Q: Which surface of the target, a hemerythrin-like domain-containing protein from Leptospira, does this nanobody cover?

Target sequence: MNIEFYKIQYAEIQKLLNDIEKRLLGEISEDMDELLHELASFSARLKLHLNLEENWIYPEIKNLQLENNLSLAEGFKSRTVDLKNSFKNYYFNWLLPSSILRNESQFREETEKLIFNLRNRIRKEESEVYVLF

Starting nanobody: QWQLVESGGGLVQAGGSLRLSCTASGFPVSLHITGWYRQTAGNEREWVAFIDEDGDIFYADSVKGRFTISRDNAKNTVYLQMNSLKPEDTAVYYCAAIVLQRRGGLPFDIYWGQGTPVTVSS

Here is the predicted structure of the unmutated complex.
């Protein structure tokens, strides 16, 4: 398994998060098409990355020769499921452009929280899981 | 021409049940994210439940455990079984299909049904 492939995917996701964050500093209504495109690109890349982790990293954690490998694997799976669900809720909440335009302050706050939590997730996964490969 | 037609709305007492139906024409529901939004007067539409093209099901927190979404691919129909209804569930319920696109701009379009009113009396 080539763990650098997964790190590169997270680097690409981080670039999209930076672009989205920059949009939030400006006028959302002026750049709505670009914002929606960036959110969609981020959604697609995150979905792909999490599916690849579940299909390829999760089984390999279970194959490690560690006393706690099963506990690590179940923790990793649980966090992946939780992230998939929380992101889908976010996606459906903000799918309609009218919802964003009518609720800009809430959208900014929820998006900033999502970005913060995802960056923390990336650091945790890279420092605790990816180092094992 | 892509169309969604809802049915099954009405007046029901709190604690009661209703089953909404949404029949699609022009496209197969199994290839798209299909489900339900609802709207109360003076508010934006809020999502309720969806089935995606992989068959994964998602519920809003406010309805989880009480509503069940299902799909009958042979009838090209999506259902919303609404149990333990509360006055807060009173809304116009809209069937929606989210159709993914590959061109620039938005990655999707949304097709809406006409809406079916649901009133839950206390």
């Amino acid at each position: 398994m080539n763990i650098e492939f997964y790190k590169i995917q997270y680097a690409e996701i981080q670039k999209l998060l930076n672009d989205i964050e920059k949009r939030l500093l400006g006028e959302i209504s002026e750049d709505m098409d670009e914002l929606l495109h960036e959110l969609a690109s981020f959604s697609a890349r995150l979905k792909l990355h999490l599916n690849l982790e579940e299909n390829w990293i999760y089984p390999e954690i279970k194959n490690l020769q560690l006393e706690n490998n099963l506990s690590l694997a179940e923790g990793f799976k649980s966090r992946t499921v939780d992230l998939k669900n929380s992101f889908k809720n976010y996606y459906f909440n903000w799918l309609l452009p009218s919802s964003i335009l009518r609720n800009e302050s809430q959208f900014r706050e929820e998006t900033e929280k999502l970005i913060f939590n995802l960056r923390n997730r990336i650091r945790k996964e890279e420092s605790e899981v990816y180092v094992l490969f | 021409q892509w169309q969604l037609v809802e049915s099954g709305g009405g007046l029901v007492q709190a604690g009661g049940s209703l089953r909404l139906s949404c029949t699609a024409s022009g496209f197969p529901v199994s290839l798209h994210i299909t489900g339900w939004y609802r709207q109360t007067a003076g508010n934006e539409r809020e999502w309720v439940a969806f089935i995606d093209e992989d068959g994964d099901i998602f519920y809003a927190d406010s309805v989880k455990g009480r509503f069940t979404i299902s799909r009958d691919n042979a009838k090209n129909t999506v259902y919303l079984q609404m149990n333990s209804l509360k006055p807060e569930d009173t809304a116009v319920y809209y069937c929606a299909a989210i159709v993914l696109q590959r061109r620039g701009g938005l990655p999707f379009d949304i097709y809406w049904g006409q809406g079916t009113p649901v009133t839950v009396s206390s």

A: It covers a mostly helical face, where the target's Phe92, Leu95 and Leu96 form a hydrophobic patch, with Ala40, Lys47 and Lys88 nearby. Both CDR loops and framework make contact. Numbering runs sequentially along each chain, without an antibody scheme. All structures and outcomes here are computed, and none is measured.

Q: The best design so far is our template. The first round combines p.Ile98Phe, p.Leu106Ile and p.Pro107Phe in CDR3. Ile98 rests on the target's Phe92 and Leu95, Leu106 grazes its Leu36, and Pro107 meets its Ala40. Is binding better afterwards, or not?

A: Not. It's predicted to be worse. The variant has no reliable placement on the target, so contacts cannot show which substitution is responsible.

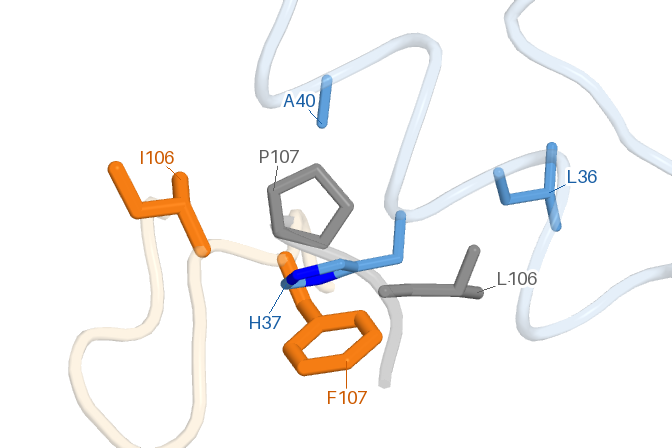
The p.Leu106Ile and p.Pro107Phe substitutions are overlaid on the earlier pose, with old side chains gray, new ones orange, and target Leu36, His37 and Ala40 blue. Only one of the repeated predictions is pictured each time, with dashes for its possible hydrogen bonds; only those that persist from model to model count as bonds in the text.

Q: Is p.Ile98Leu, at that same contact with target Phe92 and Leu95, a gain-of-affinity substitution?

A: No, predicted affinity is about unchanged. Leucine keeps Leu95 but loses Phe92, suggesting that either aliphatic shape serves here.

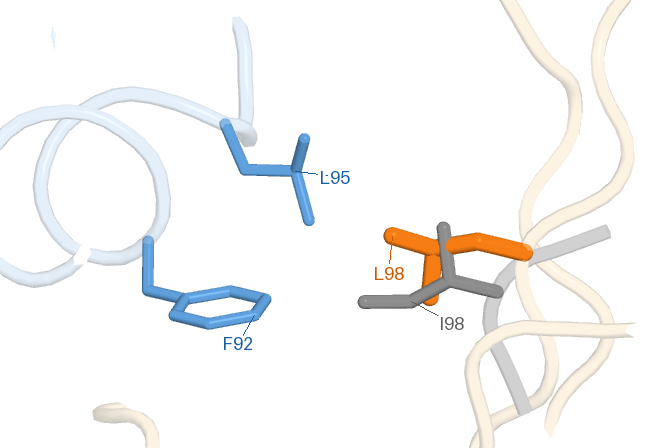
The p.Ile98Leu substitution appears beside target Phe92 and Leu95.

Q: What verdict would you give p.Leu106Ile alone, where leucine only brushes target Leu36?

A: Neutral; modelled binding is flat. Isoleucine brushes target Asp33 instead, so neither side chain seems to bury much surface.

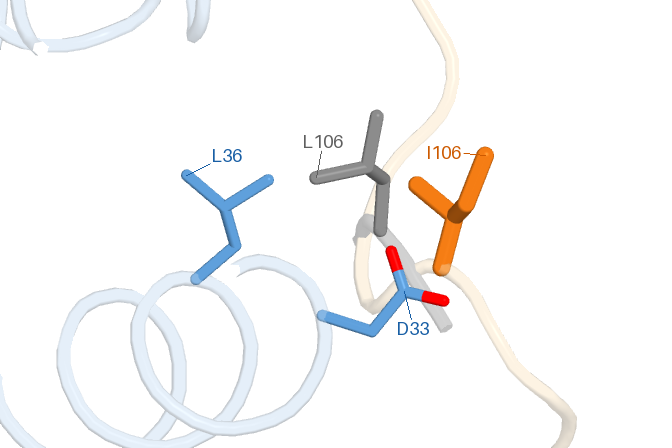
Target Asp33 and Leu36 are drawn with p.Leu106Ile.

Q: Ile110 in CDR3 lies against target Leu95. Following p.Ile110Phe, how does the binder compare with the template?

A: It is predicted to bind comparably. The ring reaches both Leu95 and Leu96, and binder Glu44 gains a hydrogen bond to target Ser99, but the added contacts bring no evident benefit.

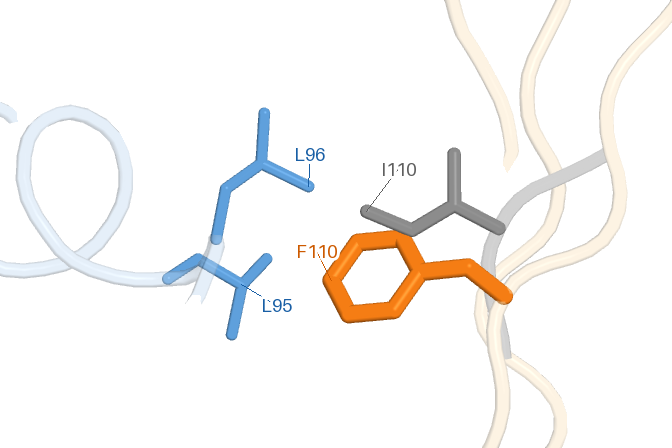
The p.Ile110Phe substitution is shown with target Leu95 and Leu96.

Q: Phe108 in CDR3 also leans on target Leu95. Which direction does binding move with p.Phe108Leu?

A: Nowhere; the prediction stays flat. Leucine preserves that hydrophobic contact, which may be enough, although binder Pro107 leaves target Ala40.

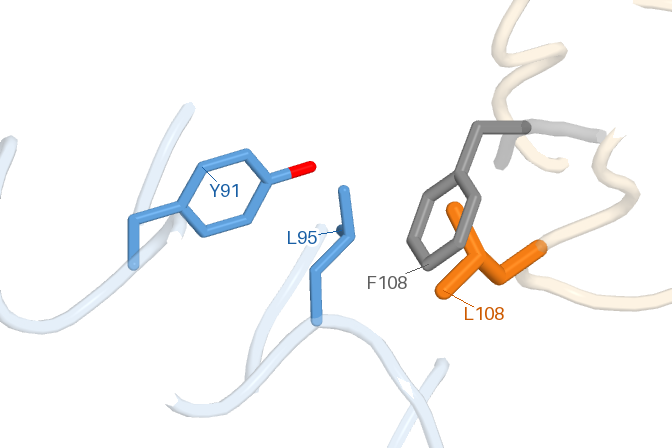
Target Tyr91 and Leu95 accompany p.Phe108Leu.

Q: Phe58 in CDR2 sits against target Lys88 and Phe92. Does binding get worse or better with p.Phe58Glu?

A: Worse, most likely, and no dependable pose is predicted. Glutamate could in principle pair with the lysine, but losing a nonpolar surface beside Phe92 probably costs more.

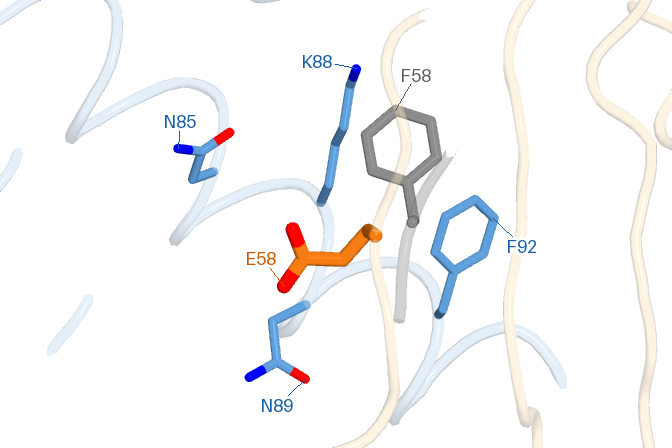
The p.Phe58Glu substitution appears with target Asn85, Lys88, Asn89 and Phe92.

Q: Next, p.Phe58Trp enlarges that ring, while p.Leu106Tyr replaces the leucine skimming target Leu36. Is binding better, or not?

A: Not better; it's predicted to be unchanged. Tryptophan still covers target Lys88 and Phe92, and tyrosine hardly reaches Leu36, so the interface looks much the same.

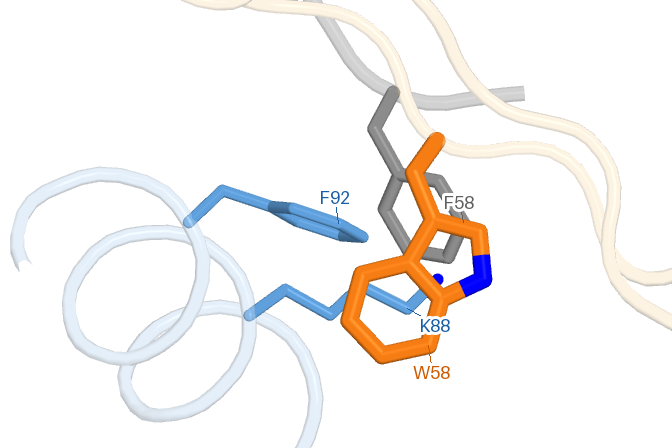
Target Lys88 and Phe92 are shown with p.Phe58Trp.

Q: Gly105 in CDR3 makes only glancing contact with target His37. Is p.Gly105Arg a gain-of-affinity substitution?

A: Yes, predicted affinity improves. Arg105 lies against target Asp33, forms a salt bridge with it, and makes a backbone hydrogen bond to His37. Binder Glu44 also settles against target Ser99. Placing a positive charge by an acidic residue plausibly explains the gain, and Arg105 joins the template.

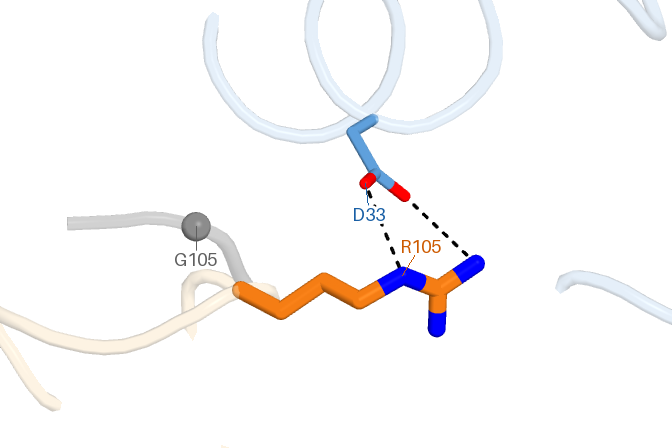
The p.Gly105Arg substitution is drawn beside target Asp33.

Q: In CDR2, Phe58 covers target Lys88 and Phe92, while Tyr59 just reaches target Asn89. What is the verdict on p.Phe58Met with p.Tyr59Phe?

A: Neutral; computed binding is flat, and the template stays. Methionine keeps both contacts, while Phe59 has no lasting partner. A flexible hydrophobic chain can apparently stand in for the ring at 58.

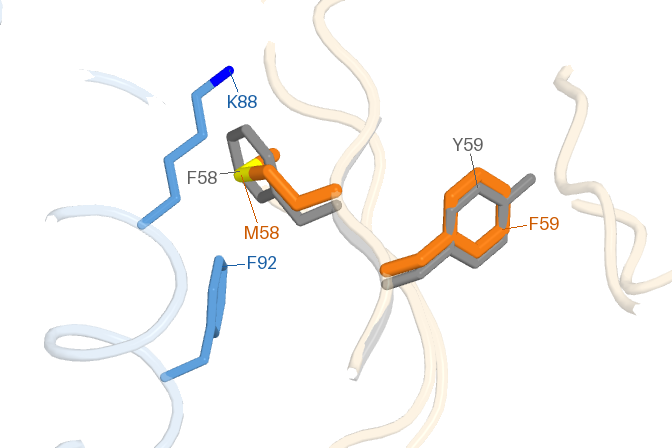
Target Lys88 and Phe92 appear with p.Phe58Met and p.Tyr59Phe.

Q: Now take p.Ile33Pro, p.Phe58Asp and p.Phe108Tyr. Ile33 in CDR1 touches the target's Phe92, Phe58 its Lys88 and Phe92, and Phe108 its Leu95. How does this binder compare?

A: It is predicted to bind worse than the template. Pro33 scarcely reaches Phe92, Asp58 keeps only Lys88, and binder Trp47 loses its hydrogen bond to target Asn93. Tyr108 holds Leu95 and hydrogen-bonds to its backbone. Thinner coverage of Phe92 may outweigh the new contacts, though no substitution can be singled out.

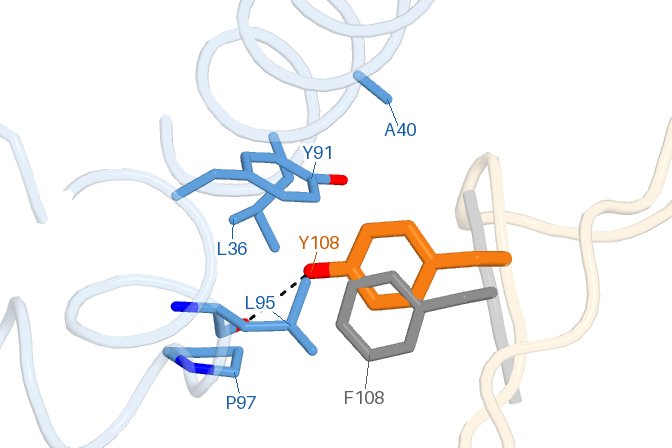
The p.Phe108Tyr substitution is shown among target Leu36, Tyr91, Leu95 and Pro97.

Q: Phe50 in CDR2 presses on target Phe92, and binder Phe108 on target Leu95. Which way does binding move with p.Phe50Tyr and p.Phe108Trp?

A: Downward, in the prediction. Both contacts persist and Trp108 adds target Leu36, so the contacts don't explain the drop.

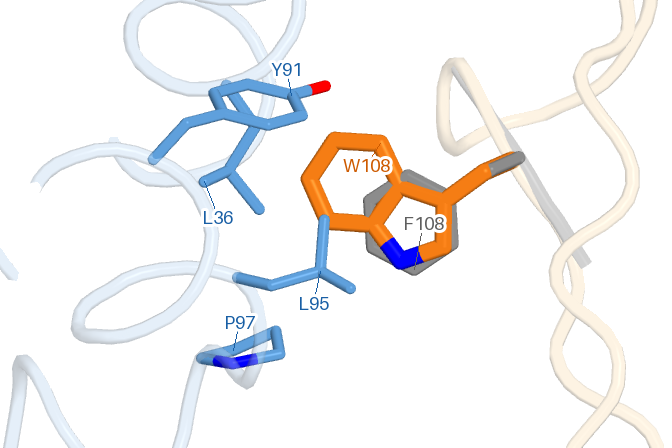
Target Leu36, Tyr91, Leu95 and Pro97 are drawn with p.Phe108Trp.

Q: In this template, Pro107 nestles against target Leu36, His37 and Ala40, and Phe58 still meets target Lys88 and Phe92. Does binding get worse or better with p.Phe58Trp and p.Pro107Asn?

A: Worse, the prediction says. Trp58 keeps both partners, but Asn107 retains only a faint touch on His37. Since Trp58 is tolerated in an earlier pairing, lost packing at 107 is the likelier cause.

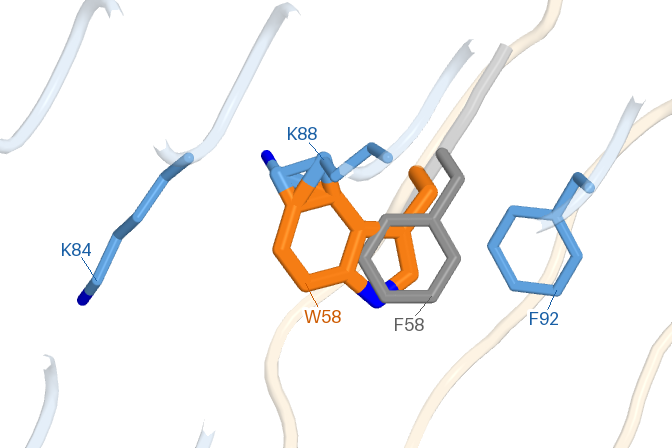
The p.Phe58Trp substitution appears with target Lys84, Lys88 and Phe92.

Q: Starting from those same two residues and their contacts, is binding better after p.Phe58Tyr and p.Pro107Phe, or not?

A: Better, yes, as modelled, and both enter the template. Tyr58 keeps target Lys88 and Phe92, while Phe107 spreads over target Asp33, Leu36 and His37. Binder Ile33 and Ile98 reach target Tyr91, and Arg105 pairs with target Glu34, though binder Asp52 loses its salt bridge to target Lys47. Broader packing may help, but the two substitutions cannot be credited separately.

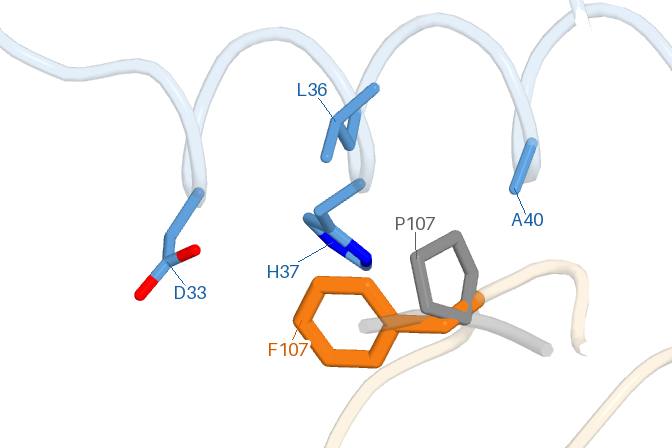
Target Asp33, Leu36, His37 and Ala40 accompany p.Pro107Phe.

Q: Glu53 in CDR2 now forms a salt bridge with target Lys47, while binder Leu106 touches target Ser41 and makes a backbone hydrogen bond to His37. Do p.Glu53Val and p.Leu106Asn give a gain of affinity?

A: No, they sharply reduce predicted affinity. Neither new residue holds a steady contact, and the pose shifts. Binder Asp52 and Asp56 take up Lys47, but Ile33 and Ile98 leave target Tyr91. Releasing two attachment points together may be what hurts.

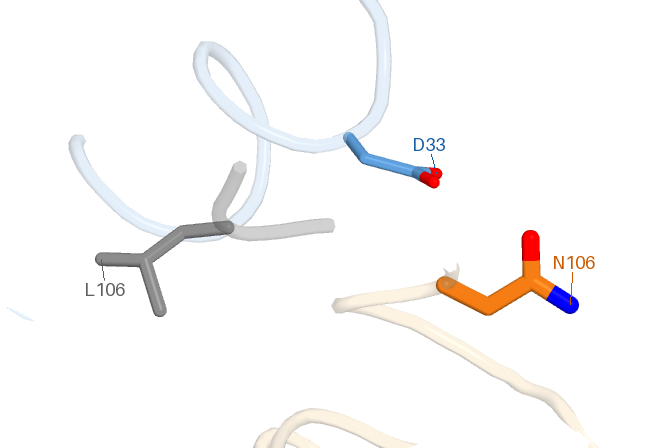
The p.Leu106Asn substitution is shown with target Asp33, the old binder overlaid on the new pose.

Q: The next round changes those same residues through p.Glu53Asp and p.Leu106Lys, and adds p.Phe108Tyr, where phenylalanine contacts target Ala40, Ser43, Tyr91 and Leu95. What is your verdict?

A: Favourable; predicted binding goes up, and all three join the template. The pose shifts, with Lys106 forming a salt bridge to target Glu34 and resting on His37. Tyr108 fits against target Asp33, Leu36, His37 and Pro97 and hydrogen-bonds to the Leu95 backbone. Asp53 has no steady partner, but binder Asp52 regains target Lys47, while binder Ile33 leaves target Phe92. The new charge pair and hydrogen bond could both contribute, though neither is isolated here.

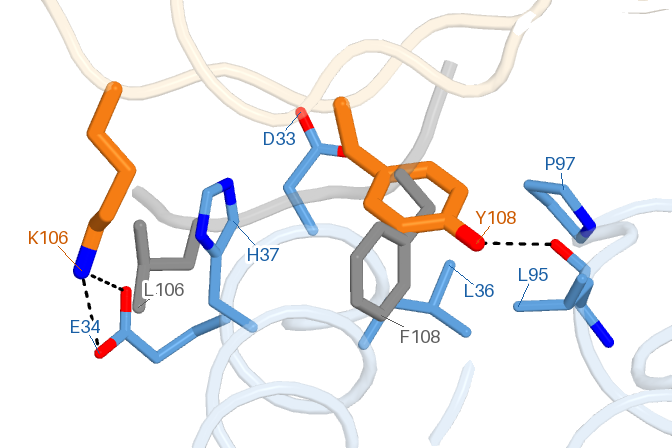
With the old binder overlaid on the new pose, p.Phe108Tyr and p.Leu106Lys appear among target Asp33, Glu34, His37 and Leu95.

Q: Consider p.Phe50His, at the contact with target Phe92, together with p.Tyr108Phe, at the tyrosine bonded to target Leu95. How does this binder compare with the template?

A: It is predicted to bind far worse, with no trustworthy pose to inspect. A more polar ring against Phe92 and the missing hydroxyl at 108 are both plausible causes.

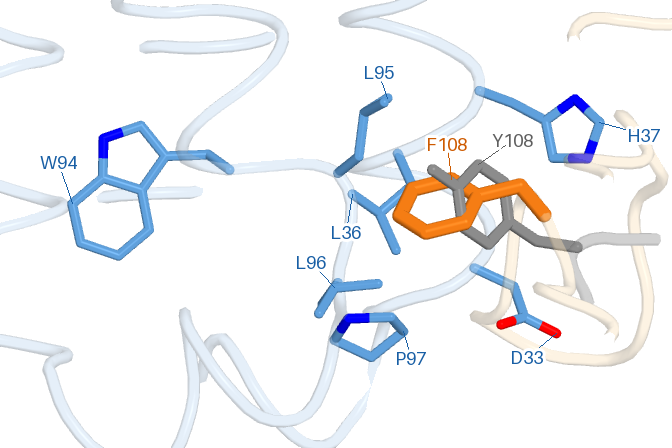
The p.Tyr108Phe substitution is overlaid on the earlier pose, near target Leu36, His37, Leu95 and Pro97.

Q: Leu100 in CDR3 touches target His37 and Ala40, with a backbone hydrogen bond to His37. Which direction does binding move with p.Leu100Val?

A: Downward, as computed. Valine keeps only Ala40. Binder Phe107 also loses its backbone hydrogen bond to His37, and Tyr108 comes away from target His37 and Pro97. The shorter, beta-branched side chain probably supports the loop less well.

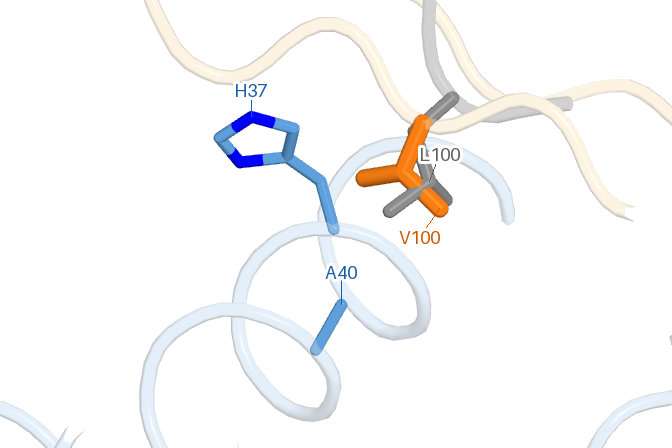
Target His37 and Ala40 are drawn with p.Leu100Val.

Q: Binder Tyr108 sits among target Asp33, Leu36, His37 and Pro97, bonded to the Leu95 backbone. Does binding get worse or better with p.Tyr108Arg?

A: Far worse, by prediction. Arginine touches Leu36 and Leu95 and hydrogen-bonds to both backbones, but binder Leu100 loses its bond to His37, and Lys106 loses target Glu34 and His37. A flexible, charged chain seems a poor replacement for the ring in this largely nonpolar spot.

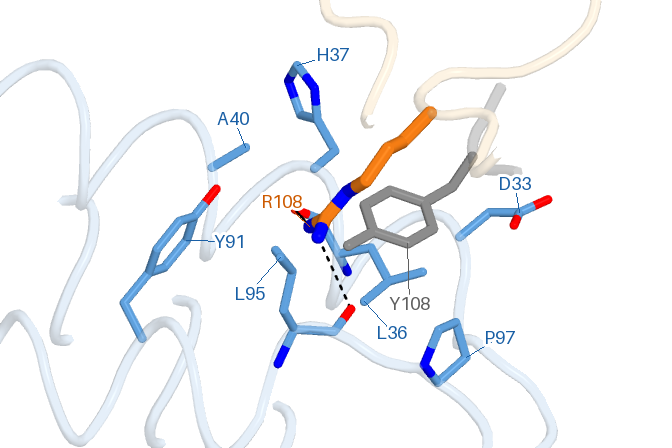
The p.Tyr108Arg substitution appears among target Asp33, Leu36, His37, Leu95 and Pro97.

Q: Which design ranks best overall?

A: The one carrying p.Glu53Asp, p.Phe58Tyr, p.Gly105Arg, p.Leu106Lys, p.Pro107Phe and p.Phe108Tyr. It is predicted to bind far better than the start, with a confidently modelled interface.

Its sequence: QWQLVESGGGLVQAGGSLRLSCTASGFPVSLHITGWYRQTAGNEREWVAFIDDDGDIYYADSVKGRFTISRDNAKNTVYLQMNSLKPEDTAVYYCAAIVLQRRGRKFYDIYWGQGTPVTVSS

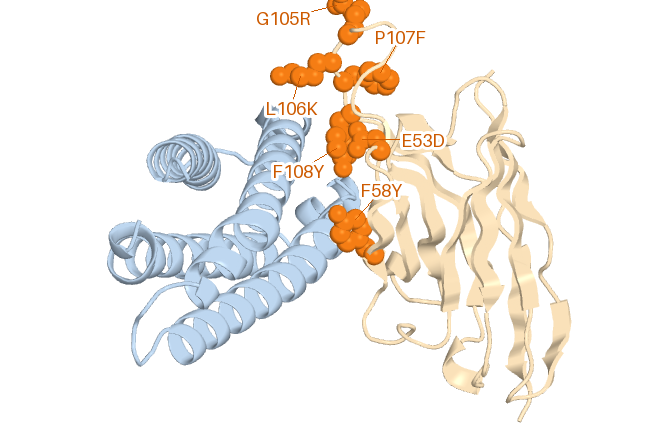
The whole final complex shows the target in pale blue and the binder in pale orange, with side chains that differ from the start as orange spheres.

Q: So what does this target want from a binder?

A: The predictions favour hydrophobic cover for its central patch: binder Trp47, Phe50 and Tyr58 on target Phe92, Ile98 on target Leu95, and Tyr37, Ile110 and Trp112 on target Leu96. Position 58 accepts aromatic residues or methionine. In CDR3, they favour leucine at 100, phenylalanine at 107 alongside Tyr58, and tyrosine at 108, which combines packing with a hydrogen bond.

Around that patch they favour complementary charges: basic residues at binder 105 and 106 near target Asp33 and Glu34, CDR2 aspartates facing target Lys47, and framework Asp61 and Glu44 facing target Lys88 and Arg102.

In the binder, they argue against an acid at 58, valine at 100 and especially arginine at 108. Tyrosine or histidine at 50 and asparagine at 106 or 107 also look best avoided, though that evidence comes only from combined substitutions.